# Reading swaps in a minibinder for the tail terminator

The target is the tail terminator.

Target sequence: MAFTTSAEVVAALGLHLASDELVEYLDDPEAMFTGEPDRLAYVDGLLPPDPDTCLSVVVTRDDRERDPYNPDIDVRLRARAAVDASKTADDWLDGIFAHLHVPDHVARKQMWPGGVRVLDVRRVMRALSFEDSNGRTVRADDYRITLNPRSE

Starting binder: SEEDARRFAELLRRLIAAYQRAKERGLVDLSDKNNARWIKSSVEKVESGAMNLDDLARQVEDYERDVQ

Structure prediction before any mutation:
Amino acid sequence: MAFTTSAEVVAALGLHLASDELVEYLDDPEAMFTGEPDRLAYVDGLLPPDPDTCLSVVVTRDDRERDPYNPDIDVRLRARAAVDASKTADDWLDGIFAHLHVPDHVARKQMWPGGVRVLDVRRVMRALSFEDSNGRTVRADDYRITLNPRSE
Amino acid sequence: SEEDARRFAELLRRLIAAYQRAKERGLVDLSDKNNARWIKSSVEKVESGAMNLDDLARQVEDYERDVQ
């Protein structure tokens, strides 16, 4: 009988995005991000000051009560792009939206790495982009991830 | 210069303090892996001249604001 924690969902999301070459996911604490301009450095928590090209993931809601069989985990994805990069934060997050968001008329169960069963993924909020003090573009999108941990 | 070295040390102290506040507030992963990566990278960039102290100062200010 599976119980999937929020931390497991964040790790699974990172590995899922890494498998499609959108992010660089590091589970070794001594490894350094390669700095590849075609991948976002995946970070659990607030955006660090470095590297420039980075995706922050924070859990904003963990709702097991609305539907205990299909709980909702909400995450905030905050992307930053380097100054004068070919892809802005908007470009990165629009690509992530195309990858993650399941259209209303489509049912798509997924298995994310680590055995995390996902019933649905929807973007629930898109913020306006802005530039930080160094001119790096930044935007946050919120996603609702509905789990199906007991499906067989 | 001496002035630059003093300013660099002060910016690093502020950044570490902001990171400690973020940990206390549950805003970052409690492991040290992200802390080790960006501190090391920032030091290397400043020492090589790839990032000047004004750029570092703006990054510290942005991070302090995000921790608020």

All structures and binding effects here are computed by a prediction model, not measured in a laboratory.

## Design 1: L27M, V28W, R58E, D66Q

Are these swaps predicted to make the starting binder stickier to the target?

Prediction: No, less sticky. The start remains the parent sequence, the best so far and the base for new swaps.

Binder L27 rests against target L46, their backbones hydrogen-bonded, and binder R58 bonds to target N134. Binder V28 and D66 only graze the target. The variant cannot be placed reliably, so no single swap takes the blame.

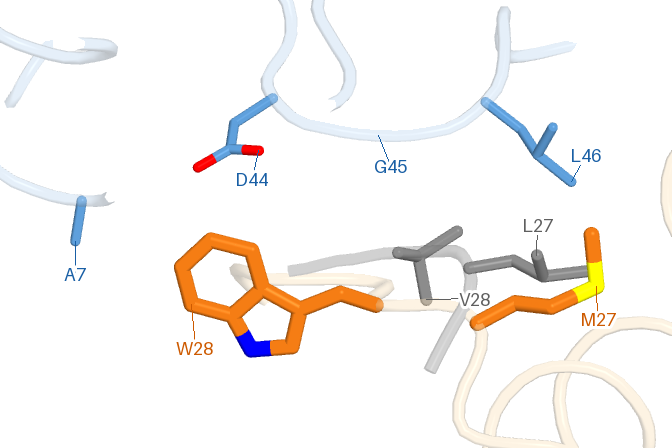
V28W and L27M overlaid on the parent pose near target D44, G45 and L46, with old side chains gray, new ones orange and target residues blue. Dashes in these pictures mark polar contacts in a single prediction; the description keeps to bonds found in a majority of the models.

## Design 2: D62A, D66E

Does this pair give better predicted affinity than the parent sequence has?

Prediction: No, poorer affinity.

Binder D62, in helix 3, hydrogen-bonds to target S133 despite the nearby negative charge of target D132. Alanine removes both the repulsion and the bonding side chain, possibly a bad trade. However, binder D66 changes too, and no dependable binding position emerges.

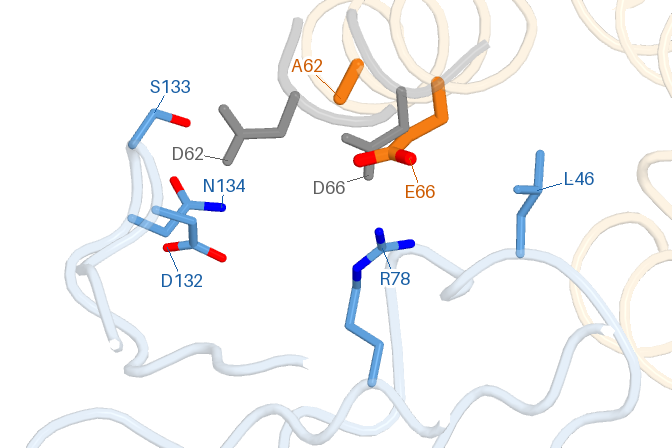
D66E and D62A with target L46, R78, D132, S133 and N134.

## Design 3: W38I, K40L, K45Q, D62S

Is this variant predicted to bind more strongly?

Prediction: No, it appears to bind more weakly.

In the parent's helix 2, W38 lies against target P48 and P49, K40 against target M32, and K45 forms a salt bridge with target D50. Losing the broad ring or the charge pair could matter, as could shortening binder D62, but the variant's placement is too uncertain to tell.

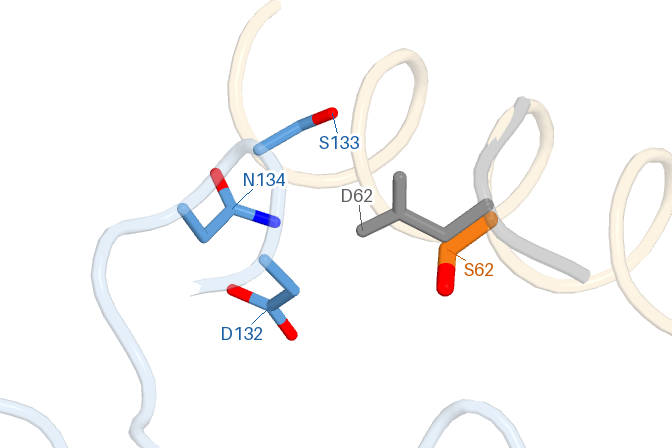
D62S overlaid on the parent pose beside target D132, S133 and N134.

## Design 4: K33R, R58H

Is the computed effect on affinity positive, negative or null?

Prediction: Null, so the parent sequence stays.

Binder R33 touches target P29 as lysine does, and binder H58 takes over arginine's contacts with target S133 and N134. Binder L15 and D29 lose contacts with target P49 and D44 respectively, at no evident net cost.

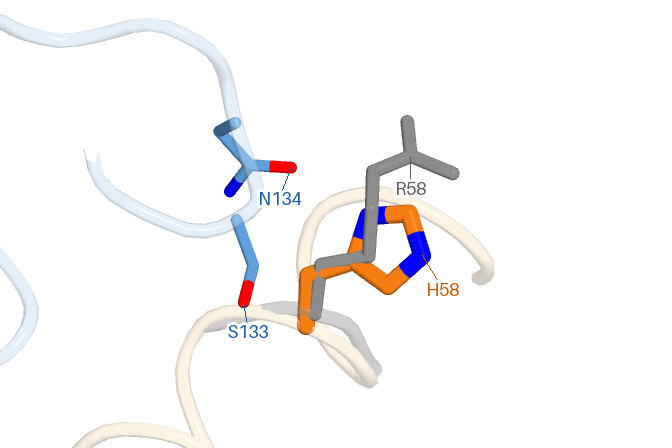
R58H beside target S133 and N134.

## Design 5: K33P

Would this variant be expected to outcompete the parent sequence for the target?

Prediction: Yes, plausibly it would. K33P is carried forward.

Proline keeps the contact with target P29. Binder N34 gains contacts with target F33 and the Y42 backbone, and binder Y63 reaches target L46, though binder D29 loses its backbone bond to target D44. Proline often suits the start of a helix and may steady helix 2 here.

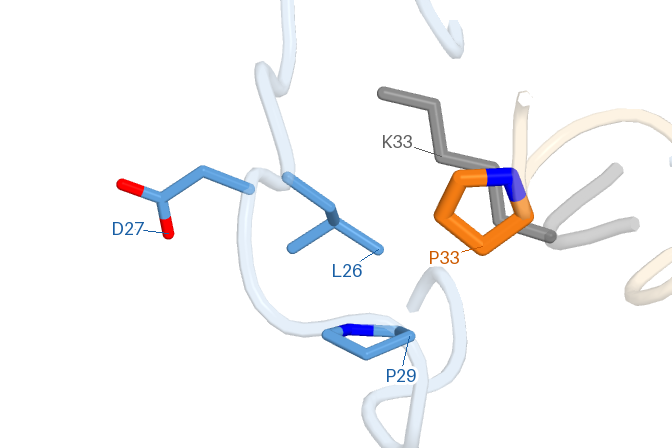
K33P near target L26, D27 and P29.

## Design 6: D29A, N34H, E44T, D55E

Do these swaps make the modelled binder stickier?

Prediction: No, far less sticky.

In the parent sequence, N34 nestles against target F33 and V43 and bonds to the target Y42 backbone. Binder D55 bonds through its backbone to target N134, binder D29 sits near like-charged target D44, and binder E44 has no lasting contact. The variant finds no convincing fit, leaving the cause open.

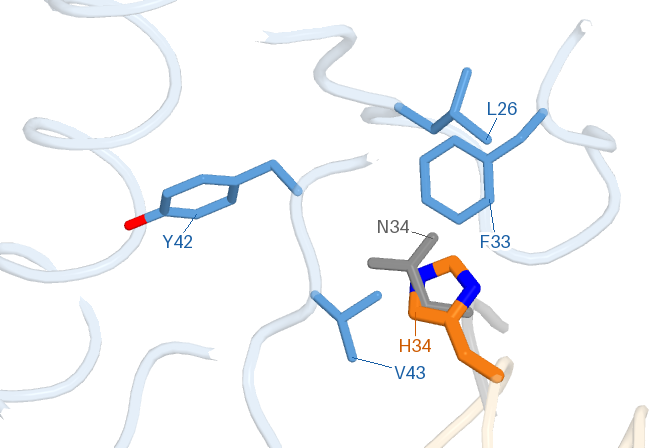
N34H among target L26, F33, Y42 and V43.

## Design 7: N34H, D62E

Does this pair improve on the parent sequence's predicted affinity?

Prediction: No, much poorer affinity.

Histidine puts a ring where binder N34 meets target F33, Y42 and V43, while glutamate lengthens the acid that bonds to target S133. Either could upset the local geometry, but there is no trustworthy complex to inspect.

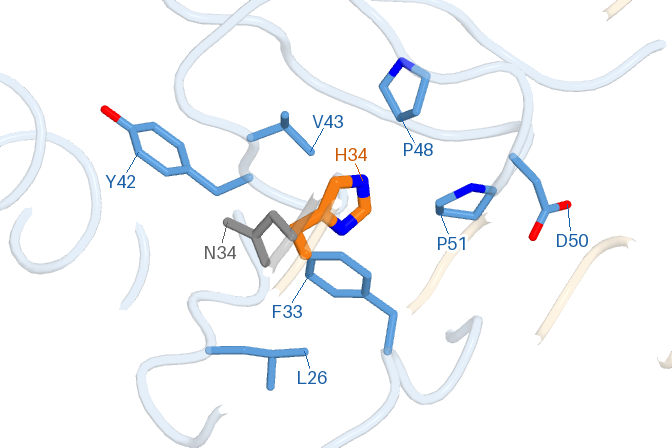
N34H with target F33, Y42, V43, P48, D50 and P51.

## Design 8: V28I, N34H

Is this variant predicted to bind more strongly?

Prediction: No, it appears to bind more weakly.

Binder V28, in the loop, only brushes target L46, and the variant's contacts are unresolved. It is tempting to blame N34H, shared with designs 6 and 7, but none of these designs isolates it.

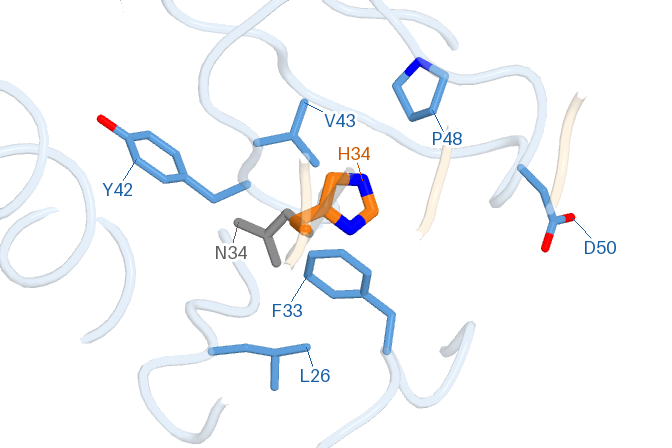
N34H near target F33, Y42, V43, P48 and D50.

## Design 9: K23V, D32N, N34H, D55Q

Is the modelled effect on affinity positive, negative or null?

Prediction: Positive. All four swaps enter the parent sequence.

Binder D32 sits near another acid, target D44, whereas neutral N32 hydrogen-bonds to it. Binder H34 keeps target F33 but trades target Y42 and V43 for P48, P51 and the D50 backbone. Binder Q55 retains the backbone bond to target N134, and position 23 makes no steady contact.

Relieving repulsion may drive the gain, though no swap is isolated. Histidine at binder position 34 is evidently acceptable in this company.

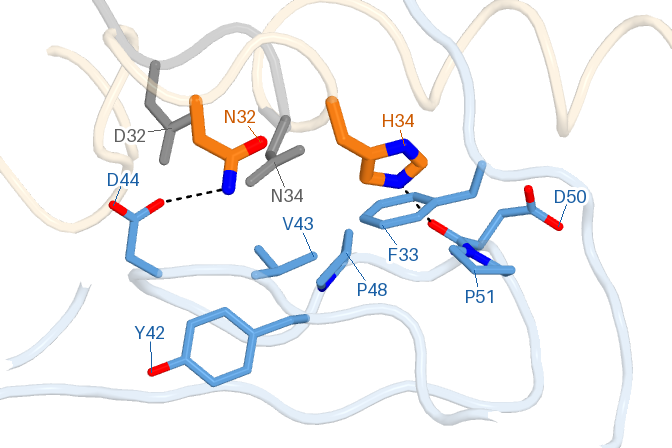
N34H and D32N with target F33, D44, P48, D50 and P51.

## Design 10: R37Y, D62E

Would this variant be expected to outcompete the parent sequence?

Prediction: No, plausibly it would lose by a wide margin.

Binder R37, in helix 2, forms a salt bridge with target E30 and bonds to the backbone of target P29 and E30. A stiff, uncharged tyrosine may fit this loop poorly, but D62E could also disturb the bonds to target S133. The variant has no clear docking position.

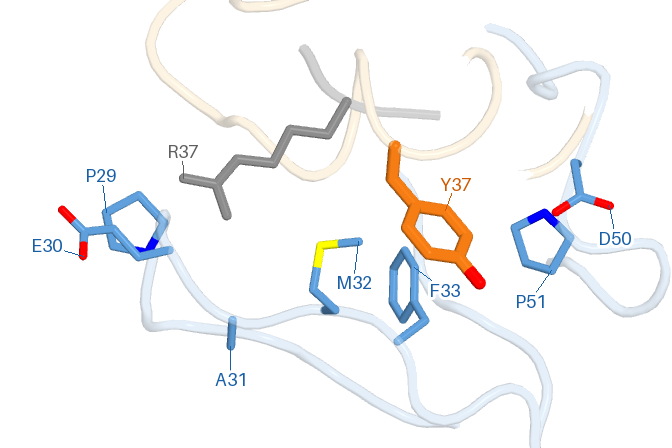
R37Y beside target P29, E30, A31, M32 and F33.

## Design 11: A22S

Is A22S predicted to make the binder stickier?

Prediction: No, about equally sticky, and it is not kept.

Alanine and serine alike only skim target L46 from helix 1, so the added hydroxyl apparently finds nothing useful to do.

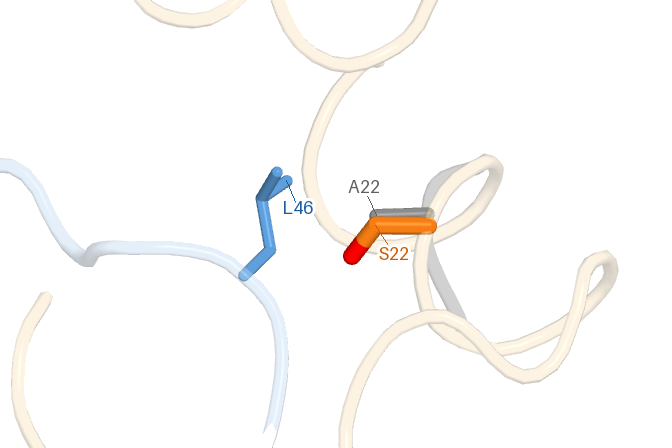
A22S near target L46.

## Design 12: L27A, R58H

Does this pair give better computed affinity than the parent sequence has?

Prediction: No, about equal affinity. Neither swap is kept.

Binder A27 gives up leucine's packing against target L46 but preserves the backbone hydrogen bond, which may be what matters more here. Binder H58 again stands in for arginine at target S133 and N134.

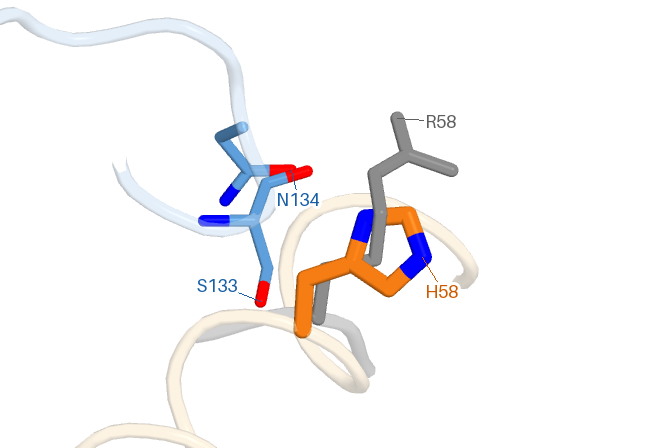
R58H with target S133 and N134.

## Design 13: Y63F

Is the Y63F variant predicted to bind more strongly?

Prediction: No, it appears to bind more weakly.

Both rings reach from helix 3 to target L46 and P49, so the direct contacts do not explain the loss. Elsewhere, binder H34 loses its hold on target D50 and P51, and binder D66 leaves target L46. The tyrosine hydroxyl may help indirectly.

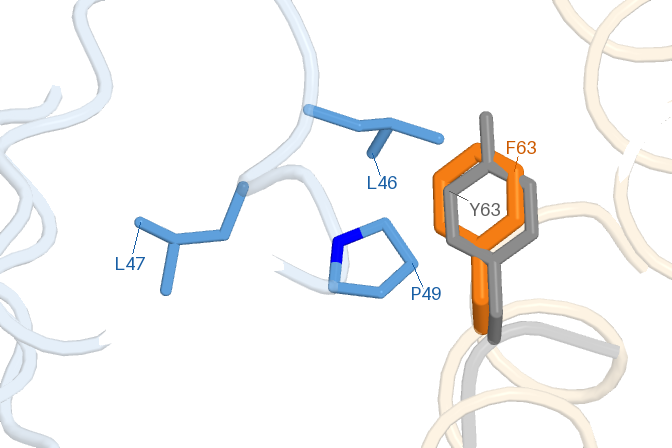
Y63F against target L46, L47 and P49.

## Design 14: N32D, H34M

Is the predicted effect on affinity positive, negative or null?

Prediction: Negative.

Restoring the acid at binder position 32 loses the hydrogen bond to target D44. Binder M34 keeps only target F33, giving up target P48, P51 and the D50 backbone. The salt bridge from binder R37 to target E30 also goes. Lost polar contacts are a plausible cause, but the swaps cannot be separated.

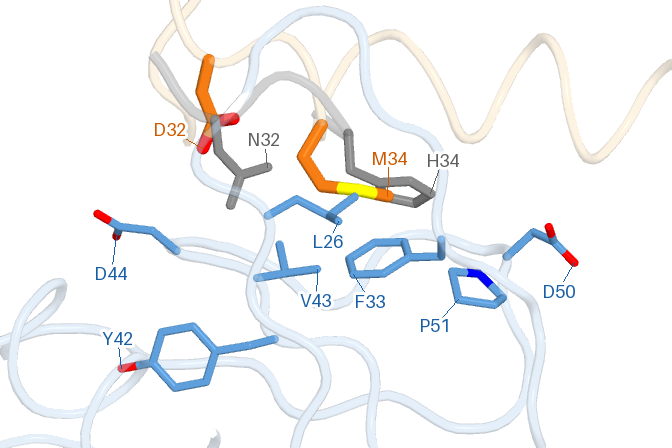
H34M and N32D with target F33, D44, D50 and P51.

## Design 15: H34Y

Would H34Y be expected to outcompete the parent sequence?

Prediction: Plausibly not; they look evenly matched. Histidine stays.

Binder Y34 keeps target F33, P51 and the D50 backbone bond, and adds a bond to the D50 side chain. It loses target P48, and binder R37 loses its salt bridge, so gains and losses may cancel.

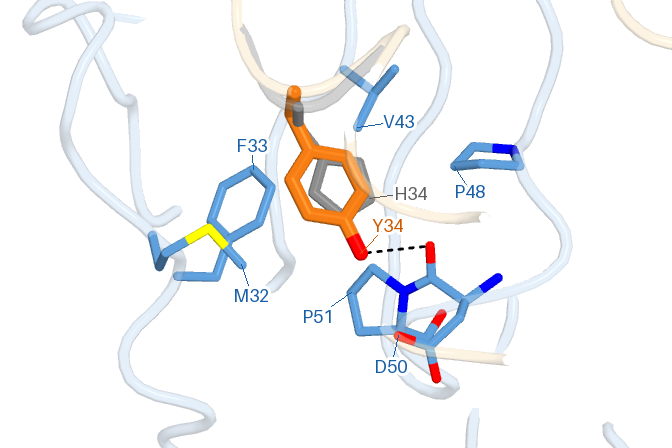
H34Y among target F33, P48, D50 and P51.

## Design 16: R37Y, D66W

Do these swaps make the modelled binder stickier?

Prediction: No, far less sticky.

Tyrosine again replaces the arginine that grips the loop around target E30, while bulky tryptophan replaces binder D66 against target L46. No reliable arrangement results. Two large losses now cast suspicion on R37Y, although each includes another swap.

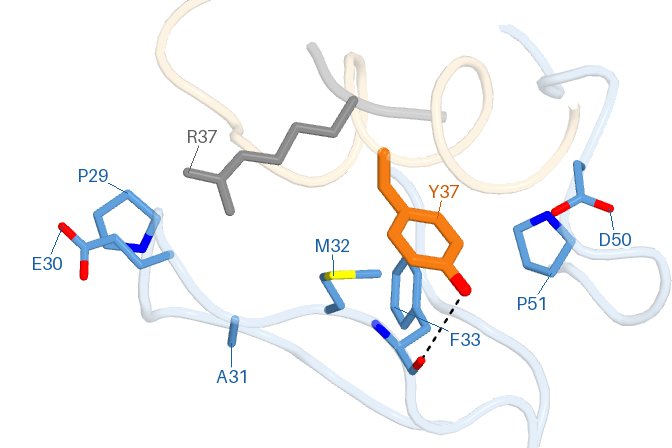
R37Y near target P29, E30, A31, M32 and F33.

## Design 17: L27Y, Q55E

Does this pair improve on the parent sequence's predicted affinity?

Prediction: No, poorer affinity.

Binder Y27 preserves leucine's contacts with target L46, and binder E55 keeps the backbone bond to target N134 while adding packing there. The contacts do not account for the decline. Extra negative charge facing an acid-rich target is one possibility.

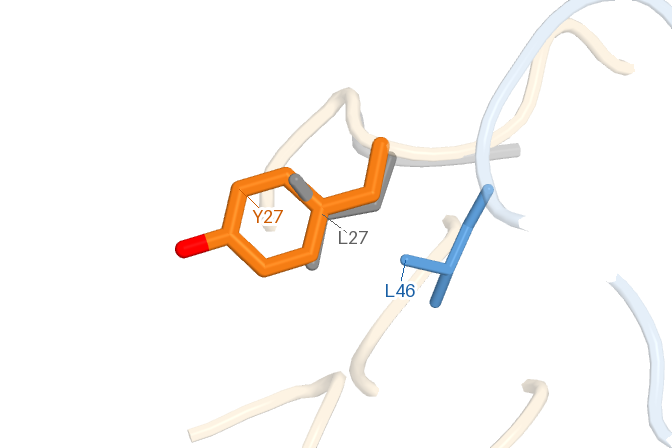
L27Y beside target L46.

## Design 18: R37Q, Q55W

Is this variant predicted to bind more strongly?

Prediction: Yes, it appears to bind more strongly, and becomes the parent sequence.

Binder Q37 gives up the salt bridge to target E30 but bonds to the backbone of target A31 and F33, still touching target M32. Binder W55 keeps its backbone bond and spreads over target V83, N134 and R136. Binder H34 shifts from target F33 and D50 toward L26, D28 and P29.

An amide suits exposed backbone, and tryptophan offers a broad packing surface, so either swap may contribute.

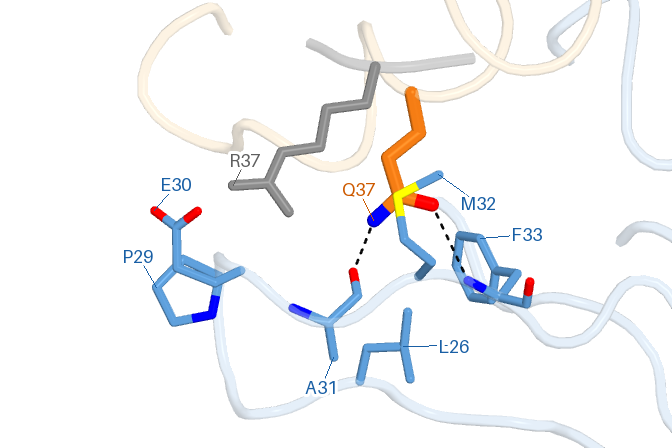
R37Q with target P29, E30, A31, M32 and F33.

## Design 19: L15A, V28I

Is the computed effect on affinity positive, negative or null?

Prediction: Positive. Both swaps are kept.

One carbon larger than valine, binder I28 settles against target L46, which V28 hardly reaches. In helix 1, L15A removes a faint contact with target P49. Binder H34 regains target F33 and binder N35 bonds to the target L46 backbone, while bonds to the target A31 and P49 backbones lapse. Closer nonpolar packing is a plausible reason, though L15A may share the credit.

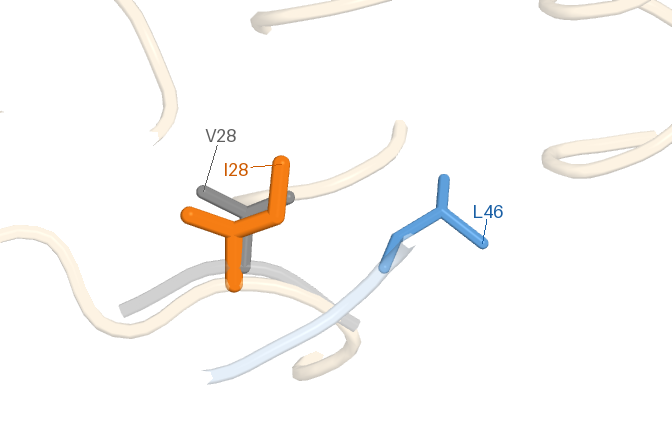
V28I beside target L46.

## The resulting binder

Design 19 is the best overall, with a confidently modelled interface and far better predicted binding than the start. It carries L15A, K23V, V28I, D32N, K33P, N34H, R37Q and D55W.

Final sequence: SEEDARRFAELLRRAIAAYQRAVERGLIDLSNPHNAQWIKSSVEKVESGAMNLDWLARQVEDYERDVQ

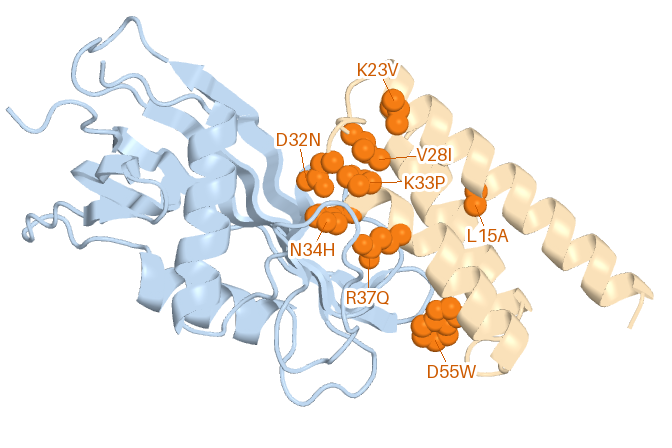
The whole final complex, with the target pale blue, the binder pale orange and side chains that differ from the start as orange spheres.

## What this target wants

The predictions favor nonpolar cover for target L46, P48 and P49, supplied by binder L27, I28, W38 and Y63. Position 63 prefers tyrosine to phenylalanine, while position 27 may matter mainly through its backbone.

In binder helix 2, they favor proline at 33, the only gain traced to a single swap, and a hydrogen-bonding ring such as histidine or tyrosine at 34, depending on its neighbors. Binder N35 and a flexible donor such as glutamine at 37 bond to the target backbone, while binder S41 and K45 pair with target D50.

In helix 3, the favored arrangement has tryptophan at 55 over target N134 and R136, arginine or histidine at 58, and aspartate at 62 bonding to target S133.

The predictions lean against acids at binder positions 32 and 55, tyrosine at 37, and replacing binder D62, although each of these warnings rests on swaps made in combination.